# Minibinder variants against an Elizabethkingia WG repeat-containing protein

The target is a WG repeat-containing protein from Elizabethkingia.

Target sequence: MAIVLDSKEGWIGIDKKGTIILRPYIYDNGPDYVEEGLFRFTEGKKIGFANLNGVKIITAQFDFVTPFKDGLAEYYIGGERIYENGKTAAQIDKDGGSLEDLHWSWGENVTEYGYINKSGQRFKEIISLKKGVRQAITFQNKKILLDKKGQVIKKY

Starting binder sequence: GHMFAYFKLIRKLRLLIEEINESTADEYKSLKKQAKKIFKEIVKAFKAMKDDDDDDDKDEKKKKMLKQLEERIKILKEIVEEYLEEEEKELN

Co-folded model of the target and the binder:
């Protein structure tokens, strides 16, 4: 797979035949950065993760999601971009402003927030402990441990 | 709005907990005070979020999310207090 800039389609991911197989998430005026072997891609308004071979490792299911760091990404279902001073895009447009070069974060009207690992497992909360150990709280309120790659540590 | 503020404060608290995990005995008391202060701000942001939700009586997804955020606050309180106390004991 190759990520290319097409004059008509913008940034696209293509296979060996030149067929569009994914559209990278656009960040910093270009295709998403690769973090921990994965990059974000879009299908409609939803975001997922693919590897450098163009394999969709996590399907497009999030309205927003961060890049992977230490094997986990923060995900949001629902919500919208909130710009400087807490304004939405609609509010800035109403005031005659421009969205260009404005900082934003995801928030407001979020209906689910959590963490996802590279295996697609979702967690409600992550607590960092000493020596890089992390405790995860599942959506069933169970406490489990994660390794440095975000994978569940089996108990014997 | 208030949910946006809540998420910013949550991220700030998590970064602070990581700093506490790497701190010396000399640093942990100051960092503990900061963690408690940020937690209080999280609670304030949540209460403000609840007070603004009087026109969404029919939005069951939003009600479910607010309930989950309240549960997270209870979890965060226990974890922050328990963790900081464990850290203090290890250093002493």
């Amino acid at each position: 797979m190759a990520i290319v800039l097409d004059s008509k389609e913008g940034w696209i991911g293509i296979d060996k035949k030149g067929t569009i197989i994914l559209r990278p998430y656009i960040y910093d005026n270009g295709p998403d950065y690769v973090e921990e072997g994965l990059f974000r891609f879009t299908e409609g308004k939803k975001i997922g993760f693919a590897n450098l071979n163009g394999v969709k490792i996590i399907t497009a299911q999030f309205d927003f999601v961060t890049p992977f760091k230490d094997g986990l990404a923060e995900y949001y279902i629902g919500g919208e971009r909130i710009y400087e001073n807490g304004k939405t895009a609609a509010q800035i447009d109403k005031d005659g402003g421009s969205l260009e070069d404005l900082h934003w974060s995801w928030g407001e009207n979020v209906t689910e927030y959590g963490y996802i690992n590279k295996s697609g497992q979702r967690f409600k909360e992550i607590i960092s402990l000493k020596k890089g150990v992390r405790q995860a709280i599942t959506f069933q309120n169970k406490k489990i441990l994660l390794d440095k790659k975000g994978q569940v540590i089996k108990k014997y | 709005g208030h949910m946006f503020a809540y998420f910013k404060l949550i991220r700030k608290l998590r970064l602070l907990i990581e700093e506490i995990n790497e701190s010396t005995a000399d640093e942990y008391k100051s960092l503990k005070k900061q963690a408690k202060k940020i937690f209080k701000e999280i609670v304030k942001a949540f209460k403000a979020m609840k007070d603004d939700d009087d026109d969404d009586d029919k939005d069951e997804k939003k009600k479910k999310m607010l309930k989950q955020l309240e549960e997270r606050i209870k979890i965060l309180k226990e974890i922050v207090e328990e963790y900081l106390e464990e850290e203090e004991k290890e250093l002493n």

All structures and effects on binding described here are computational predictions that have not been tested by experiment.

## M3F

With M3F, in the binder's first helix, predicted affinity is lower. M3 lies against the target loop E108, N109 and V110, and its backbone hydrogen-bonds to E108. The variant yields no reliable pose, so its contacts are unknown, but a rigid ring may fit this loop less well than a flexible chain. The starting sequence remains the working design.

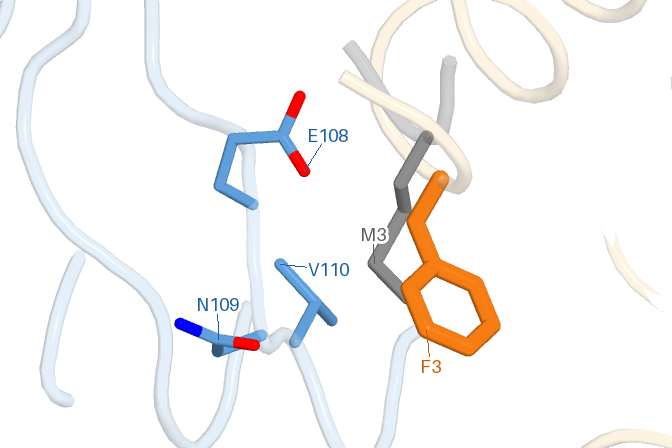
Binder mutation M3F beside target E108, N109 and V110, with the old side chain in gray, the new one in orange and target residues in blue. In every panel, a dashed line is a polar contact in that particular model; a bond that most other predictions lack is treated as absent in the text.

## G1H

G1H, at the binder's N-terminus, leaves predicted affinity about the same. The backbone hydrogen bond from G1 to target E108 gives way to contact with target G86 and a hydrogen bond to its backbone. Binder H2 also loses its bond to E108, while M3 and F7 reach target G107. These exchanges may offset one another, and G1 is kept.

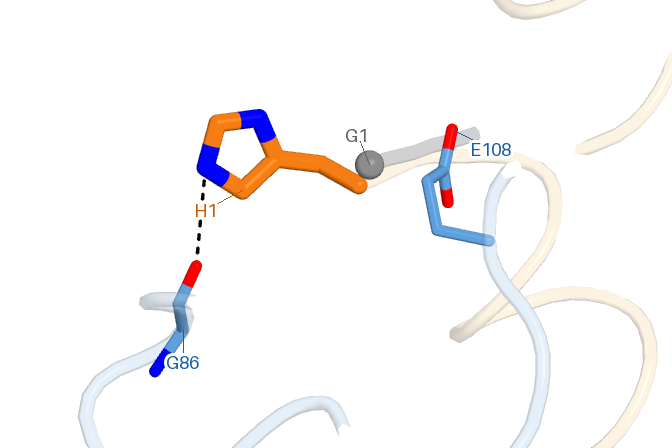
G1H with target G86 and E108.

## F4L

The F4L variant is predicted to bind more tightly. In helix 1, F4 rests against target I82, S105 and E108. Leucine keeps I82, S105 and the backbone hydrogen bond to E108, and adds contact with W106 and G107, including a backbone-to-backbone hydrogen bond with G107. Binder M3 and F7 also meet G107, although H2 loses its bond to E108. The smaller hydrophobic side chain probably lets the helix settle closer to the target. F4L becomes the working design.

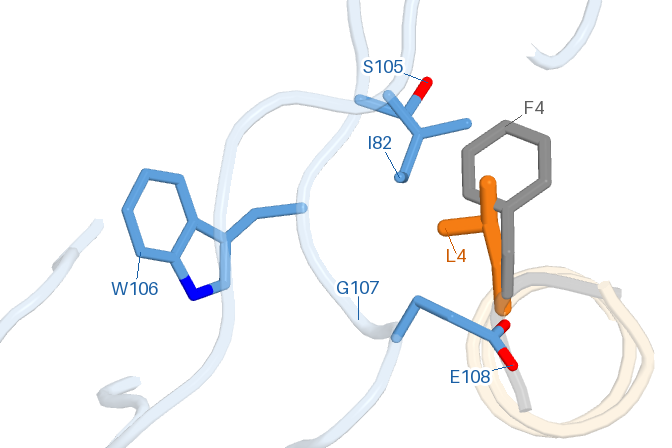
F4L with target I82, S105, W106, G107 and E108.

## F7H

F7H lowers predicted affinity. Both rings, on helix 1, touch target Y76, G107, V110 and Y113, but the backbone bond between binder L4 and G107 disappears amid other small rearrangements. Histidine is smaller and more polar than phenylalanine, which plausibly makes it a poorer partner for the tyrosines and valine. F7 stays.

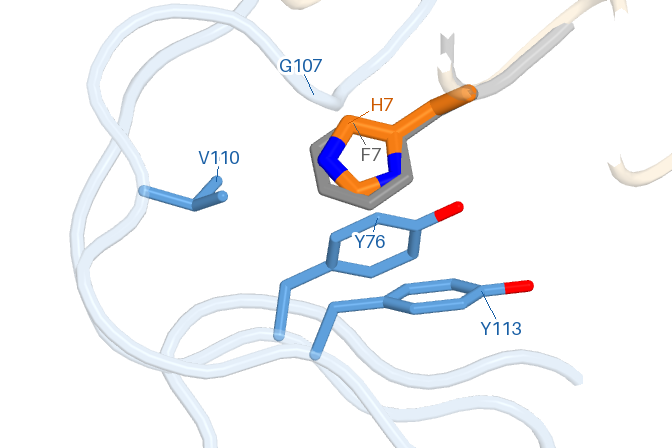
F7H with target Y76, G107, V110 and Y113.

## I79T

For I79T, in helix 3, predicted affinity is essentially unchanged. Threonine touches target I127 just as isoleucine does. Nearby, binder I75 gains contact with target N141, and binder E82 forms a salt bridge with target K143. The two short, β-branched side chains appear to serve about equally, and the mutation is not carried forward.

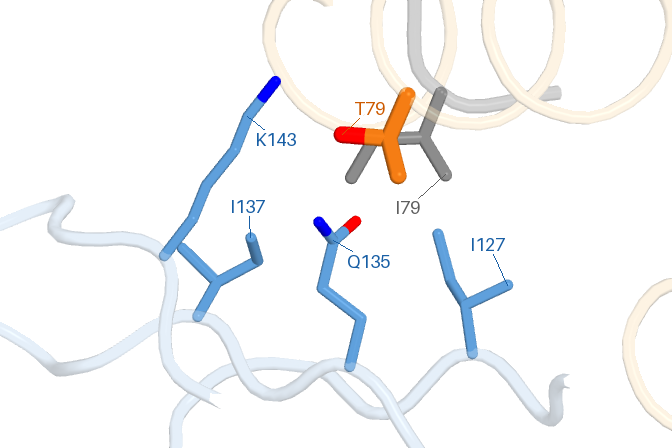
I79T with target I127, Q135, I137 and K143.

## M3A

The M3A variant is predicted to bind more weakly. Methionine spans target G107 through V110, whereas alanine touches only E108. Binder L4 also loses its contact and backbone bond with G107. A methyl group seems too short to engage the loop, and hydrogen bonds gained elsewhere do not compensate. The working design keeps M3.

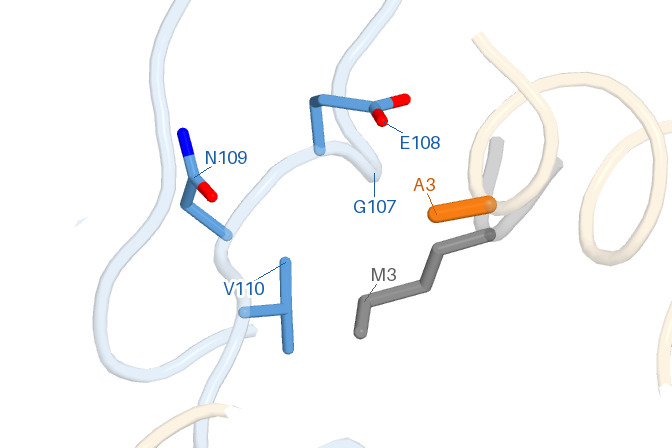
M3A with target G107, E108, N109 and V110.

## E82F

E82F makes no appreciable difference to predicted affinity. Neither side chain at this helix 3 position holds a persistent contact with the target, so the added hydrophobic surface apparently finds no partner. The mutation is set aside.

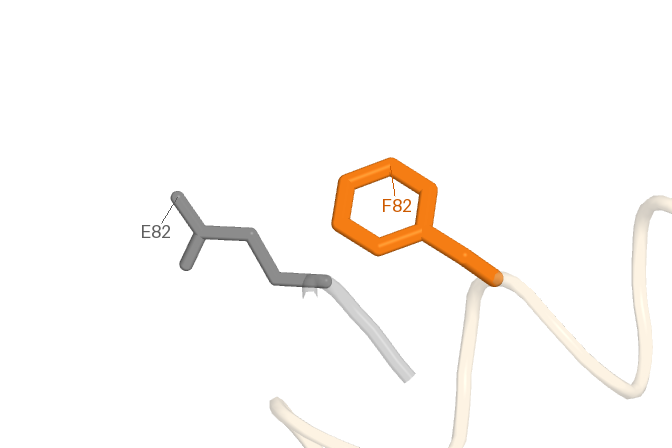
E82F, with the old binder superposed on the new pose and no target residue near enough to draw.

## G1P

Predicted affinity holds steady with G1P. Proline only grazes target E108 and lacks the backbone hydrogen bond that glycine makes there. Together with G1H, this suggests that the terminal bond contributes little. G1 is retained.

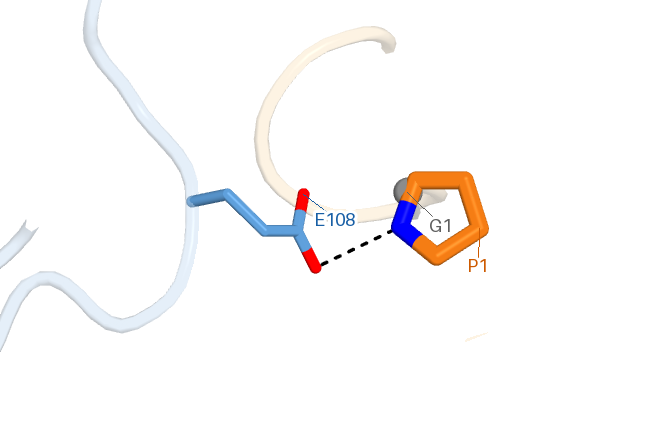
G1P with target E108.

## N21Y

The N21Y variant is predicted to bind about as tightly as the working design. N21, late in helix 1, hydrogen-bonds to the backbone of target S128 and L129 and touches L129 and K130. Tyrosine gives up those bonds and lies against S128, L129 and K130. Its broader surface may make up for the lost polar interactions, but there is no net gain and N21 stays.

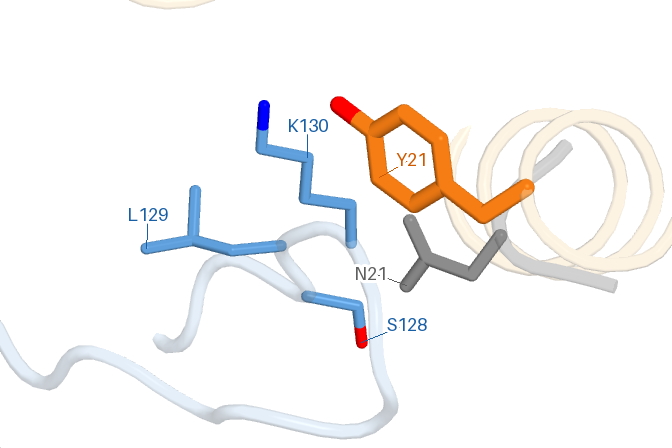
N21Y with target S128, L129 and K130.

## F7N

With F7N, predicted affinity falls. Asparagine abandons the contacts with target Y76, V110 and Y113 and only brushes S105, W106 and G107. The binder shifts: M3 loses target N109 and V110, while binder R14 finds new polar interactions with target Y115, E125 and I126. The phenyl ring thus appears to help hold the helix in position, and it is kept.

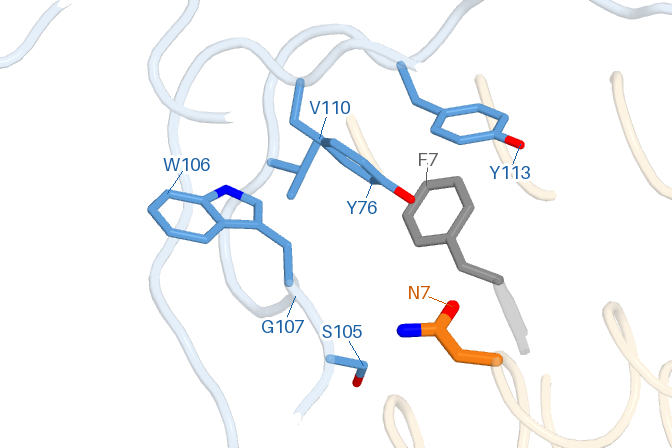
F7N with target Y76, S105, W106, G107, V110 and Y113.

## M3S

M3S gives a lower predicted affinity. No dependable model of the complex emerges to show what replaces methionine's contacts with target G107 through V110. Like alanine, serine may be too short to reach along the loop. The working design is unchanged.

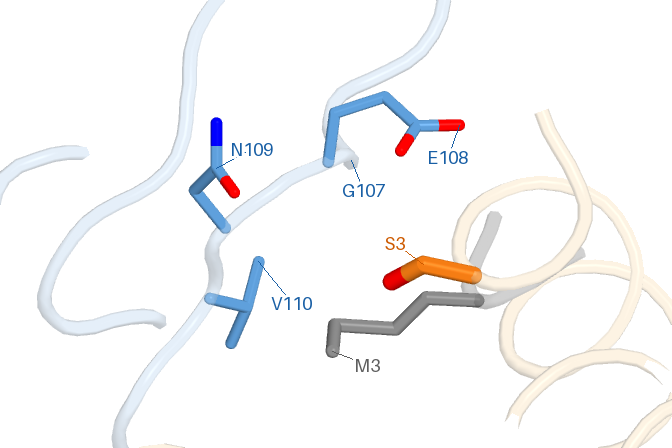
M3S with target G107, E108, N109 and V110.

## M3R

The M3R variant is predicted to bind much more weakly. Its placement on the target is uncertain, so no new contacts can be assigned. Arginine might be expected to pair with target E108, but any such attraction does not rescue the variant. A bulky, charged group may be difficult to accommodate so close to the loop. M3R is discarded.

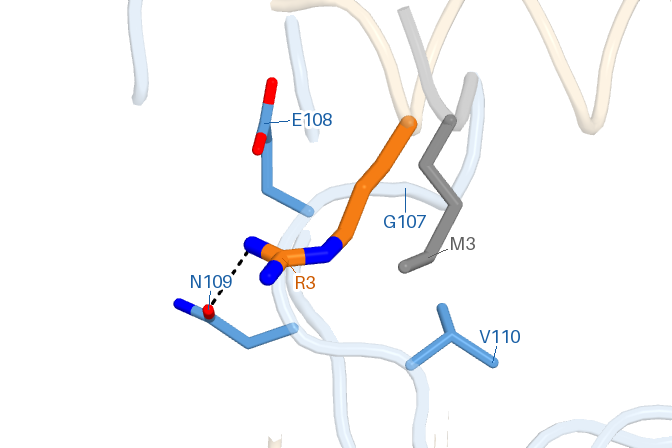
M3R with target G107, E108, N109 and V110.

## M3K

For M3K, predicted affinity is far lower. Again the modeling settles on no trustworthy pose. Lysine resembles methionine in being long and unbranched, so positive charge, and the cost of stripping water from it, is a likely liability shared with arginine. Methionine remains in place.

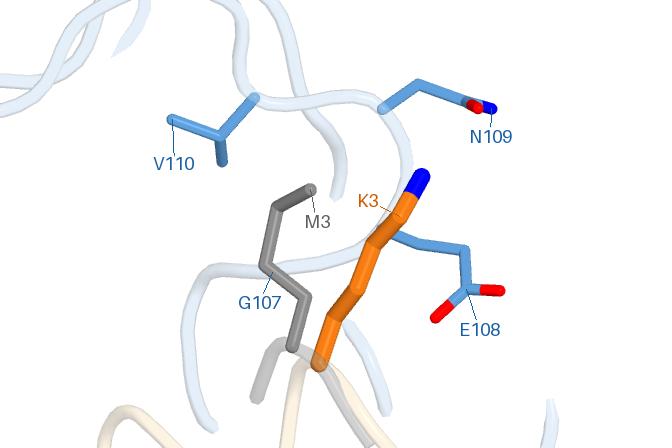
M3K with target G107, E108, N109 and V110.

## F7G

F7G sharply lowers predicted affinity. Glycine removes the ring that meets target Y76, G107, V110 and Y113, and the variant cannot be placed reliably. It may also destabilize helix 1. The histidine, asparagine and glycine results together point to a need for a large, nonpolar side chain here, and F7 is retained.

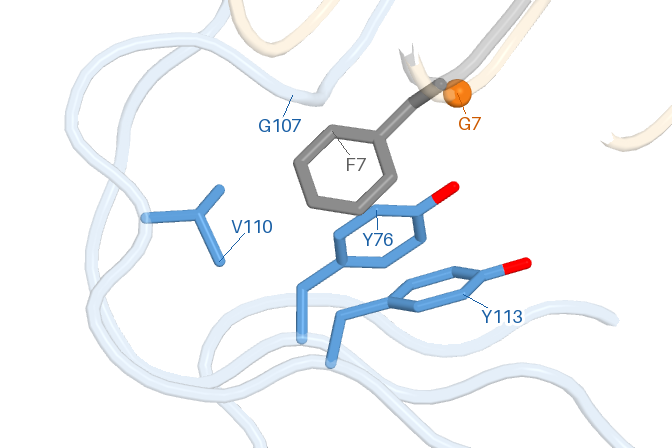
F7G superposed on the earlier design's pose, with target Y76, G107, V110 and Y113.

## M3Q

With M3Q, predicted affinity is higher. Glutamine has less nonpolar contact with the loop than methionine, keeping target E108 and V110, but it hydrogen-bonds to the backbone of E108, N109 and V110. Binder R14 and Y83 gain hydrogen bonds to target Y115 and the K130 backbone, respectively, while binder L4 loses G107 and N21 loses its bond to target L129.

Those secondary changes also occur with M3A, so the new bonds to the loop are the more likely source of the gain. Glutamine offers roughly methionine's reach with a neutral amide that can pair with exposed backbone, a combination that the short, aromatic and charged replacements lack. The working design is now M3Q/F4L.

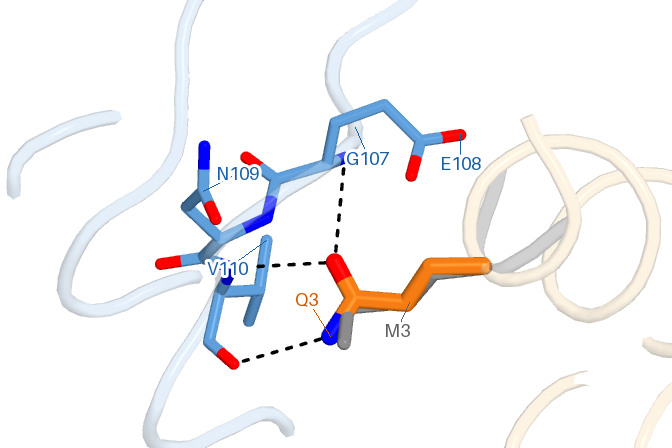
M3Q with target G107, E108, N109 and V110.

## L91Y

The L91Y variant is predicted to bind more weakly. At the end of helix 3, both leucine and tyrosine make only glancing contact with target K130. Binder Q68 loses contact with target F139, far from the mutation, and the contacts offer no clear explanation for the decline. L91 is kept.

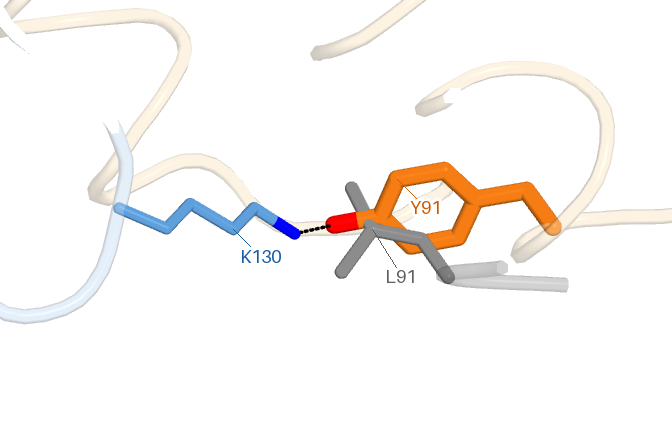
L91Y with target K130.

## I79M

With I79M, predicted affinity is much higher. Isoleucine touches only target I127, whereas methionine extends across E125, I126, I127, Q135 and I137. Binder Y6 gains contact and a hydrogen bond with target Y113, and binder N21 recovers its bond to target L129, although the R14 and Y83 bonds gained with M3Q are lost. A longer, flexible side chain appears to fill a largely hydrophobic patch on the target's strands that neither isoleucine nor threonine can span. I79M is carried forward.

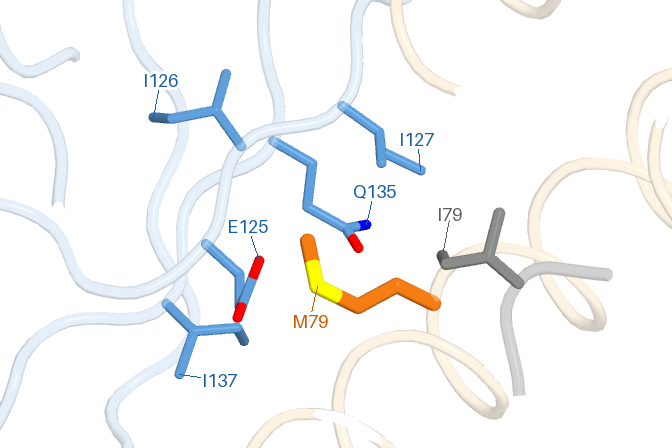
I79M, with the old binder superposed on the new pose, beside target E125, I126, I127, Q135 and I137.

## Final design

The best design overall is M3Q/F4L/I79M. It has a confidently modeled interface and is predicted to bind much more tightly than the starting binder.

Final sequence: GHQLAYFKLIRKLRLLIEEINESTADEYKSLKKQAKKIFKEIVKAFKAMKDDDDDDDKDEKKKKMLKQLEERIKILKEMVEEYLEEEEKELN

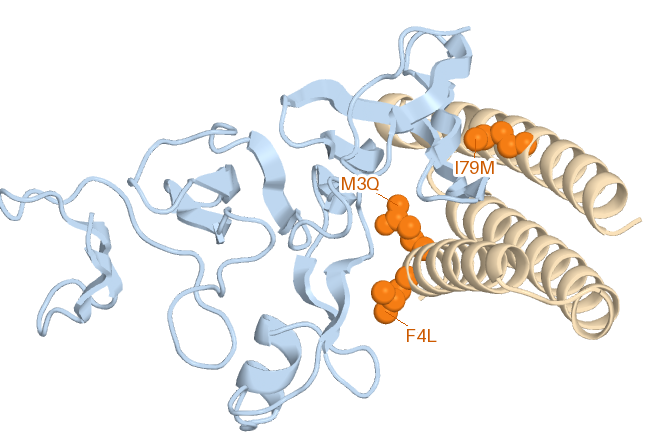
The final complex, with the target in pale blue, the binder in pale orange and the side chains that differ from the start as orange spheres.

## What the target favors in a binder

The predictions favor firm contact in two regions. On helix 1, position 3 is best served by a neutral side chain of intermediate length, particularly glutamine, which bonds to the target backbone from E108 to V110. Position 4 prefers leucine to phenylalanine beside target I82 and S105. Position 7 calls for a large, nonpolar ring among target Y76, V110 and Y113. On helix 3, position 79 favors methionine's long reach over target I127 and I137.

The final model also has salt bridges from binder R11 and R14 to target E74, from R72 to E125, from E82 to K143, and from E87 and E90 to K130. Of these binder positions, only 82 is varied, and in an earlier design where it has no lasting contact, so the value of these bridges is unknown.

Positions 1, 21 and 82 tolerate the replacements tried without predicted benefit. The predictions argue against short, aromatic and especially positively charged residues at position 3, smaller or more polar residues at position 7, and tyrosine at position 91.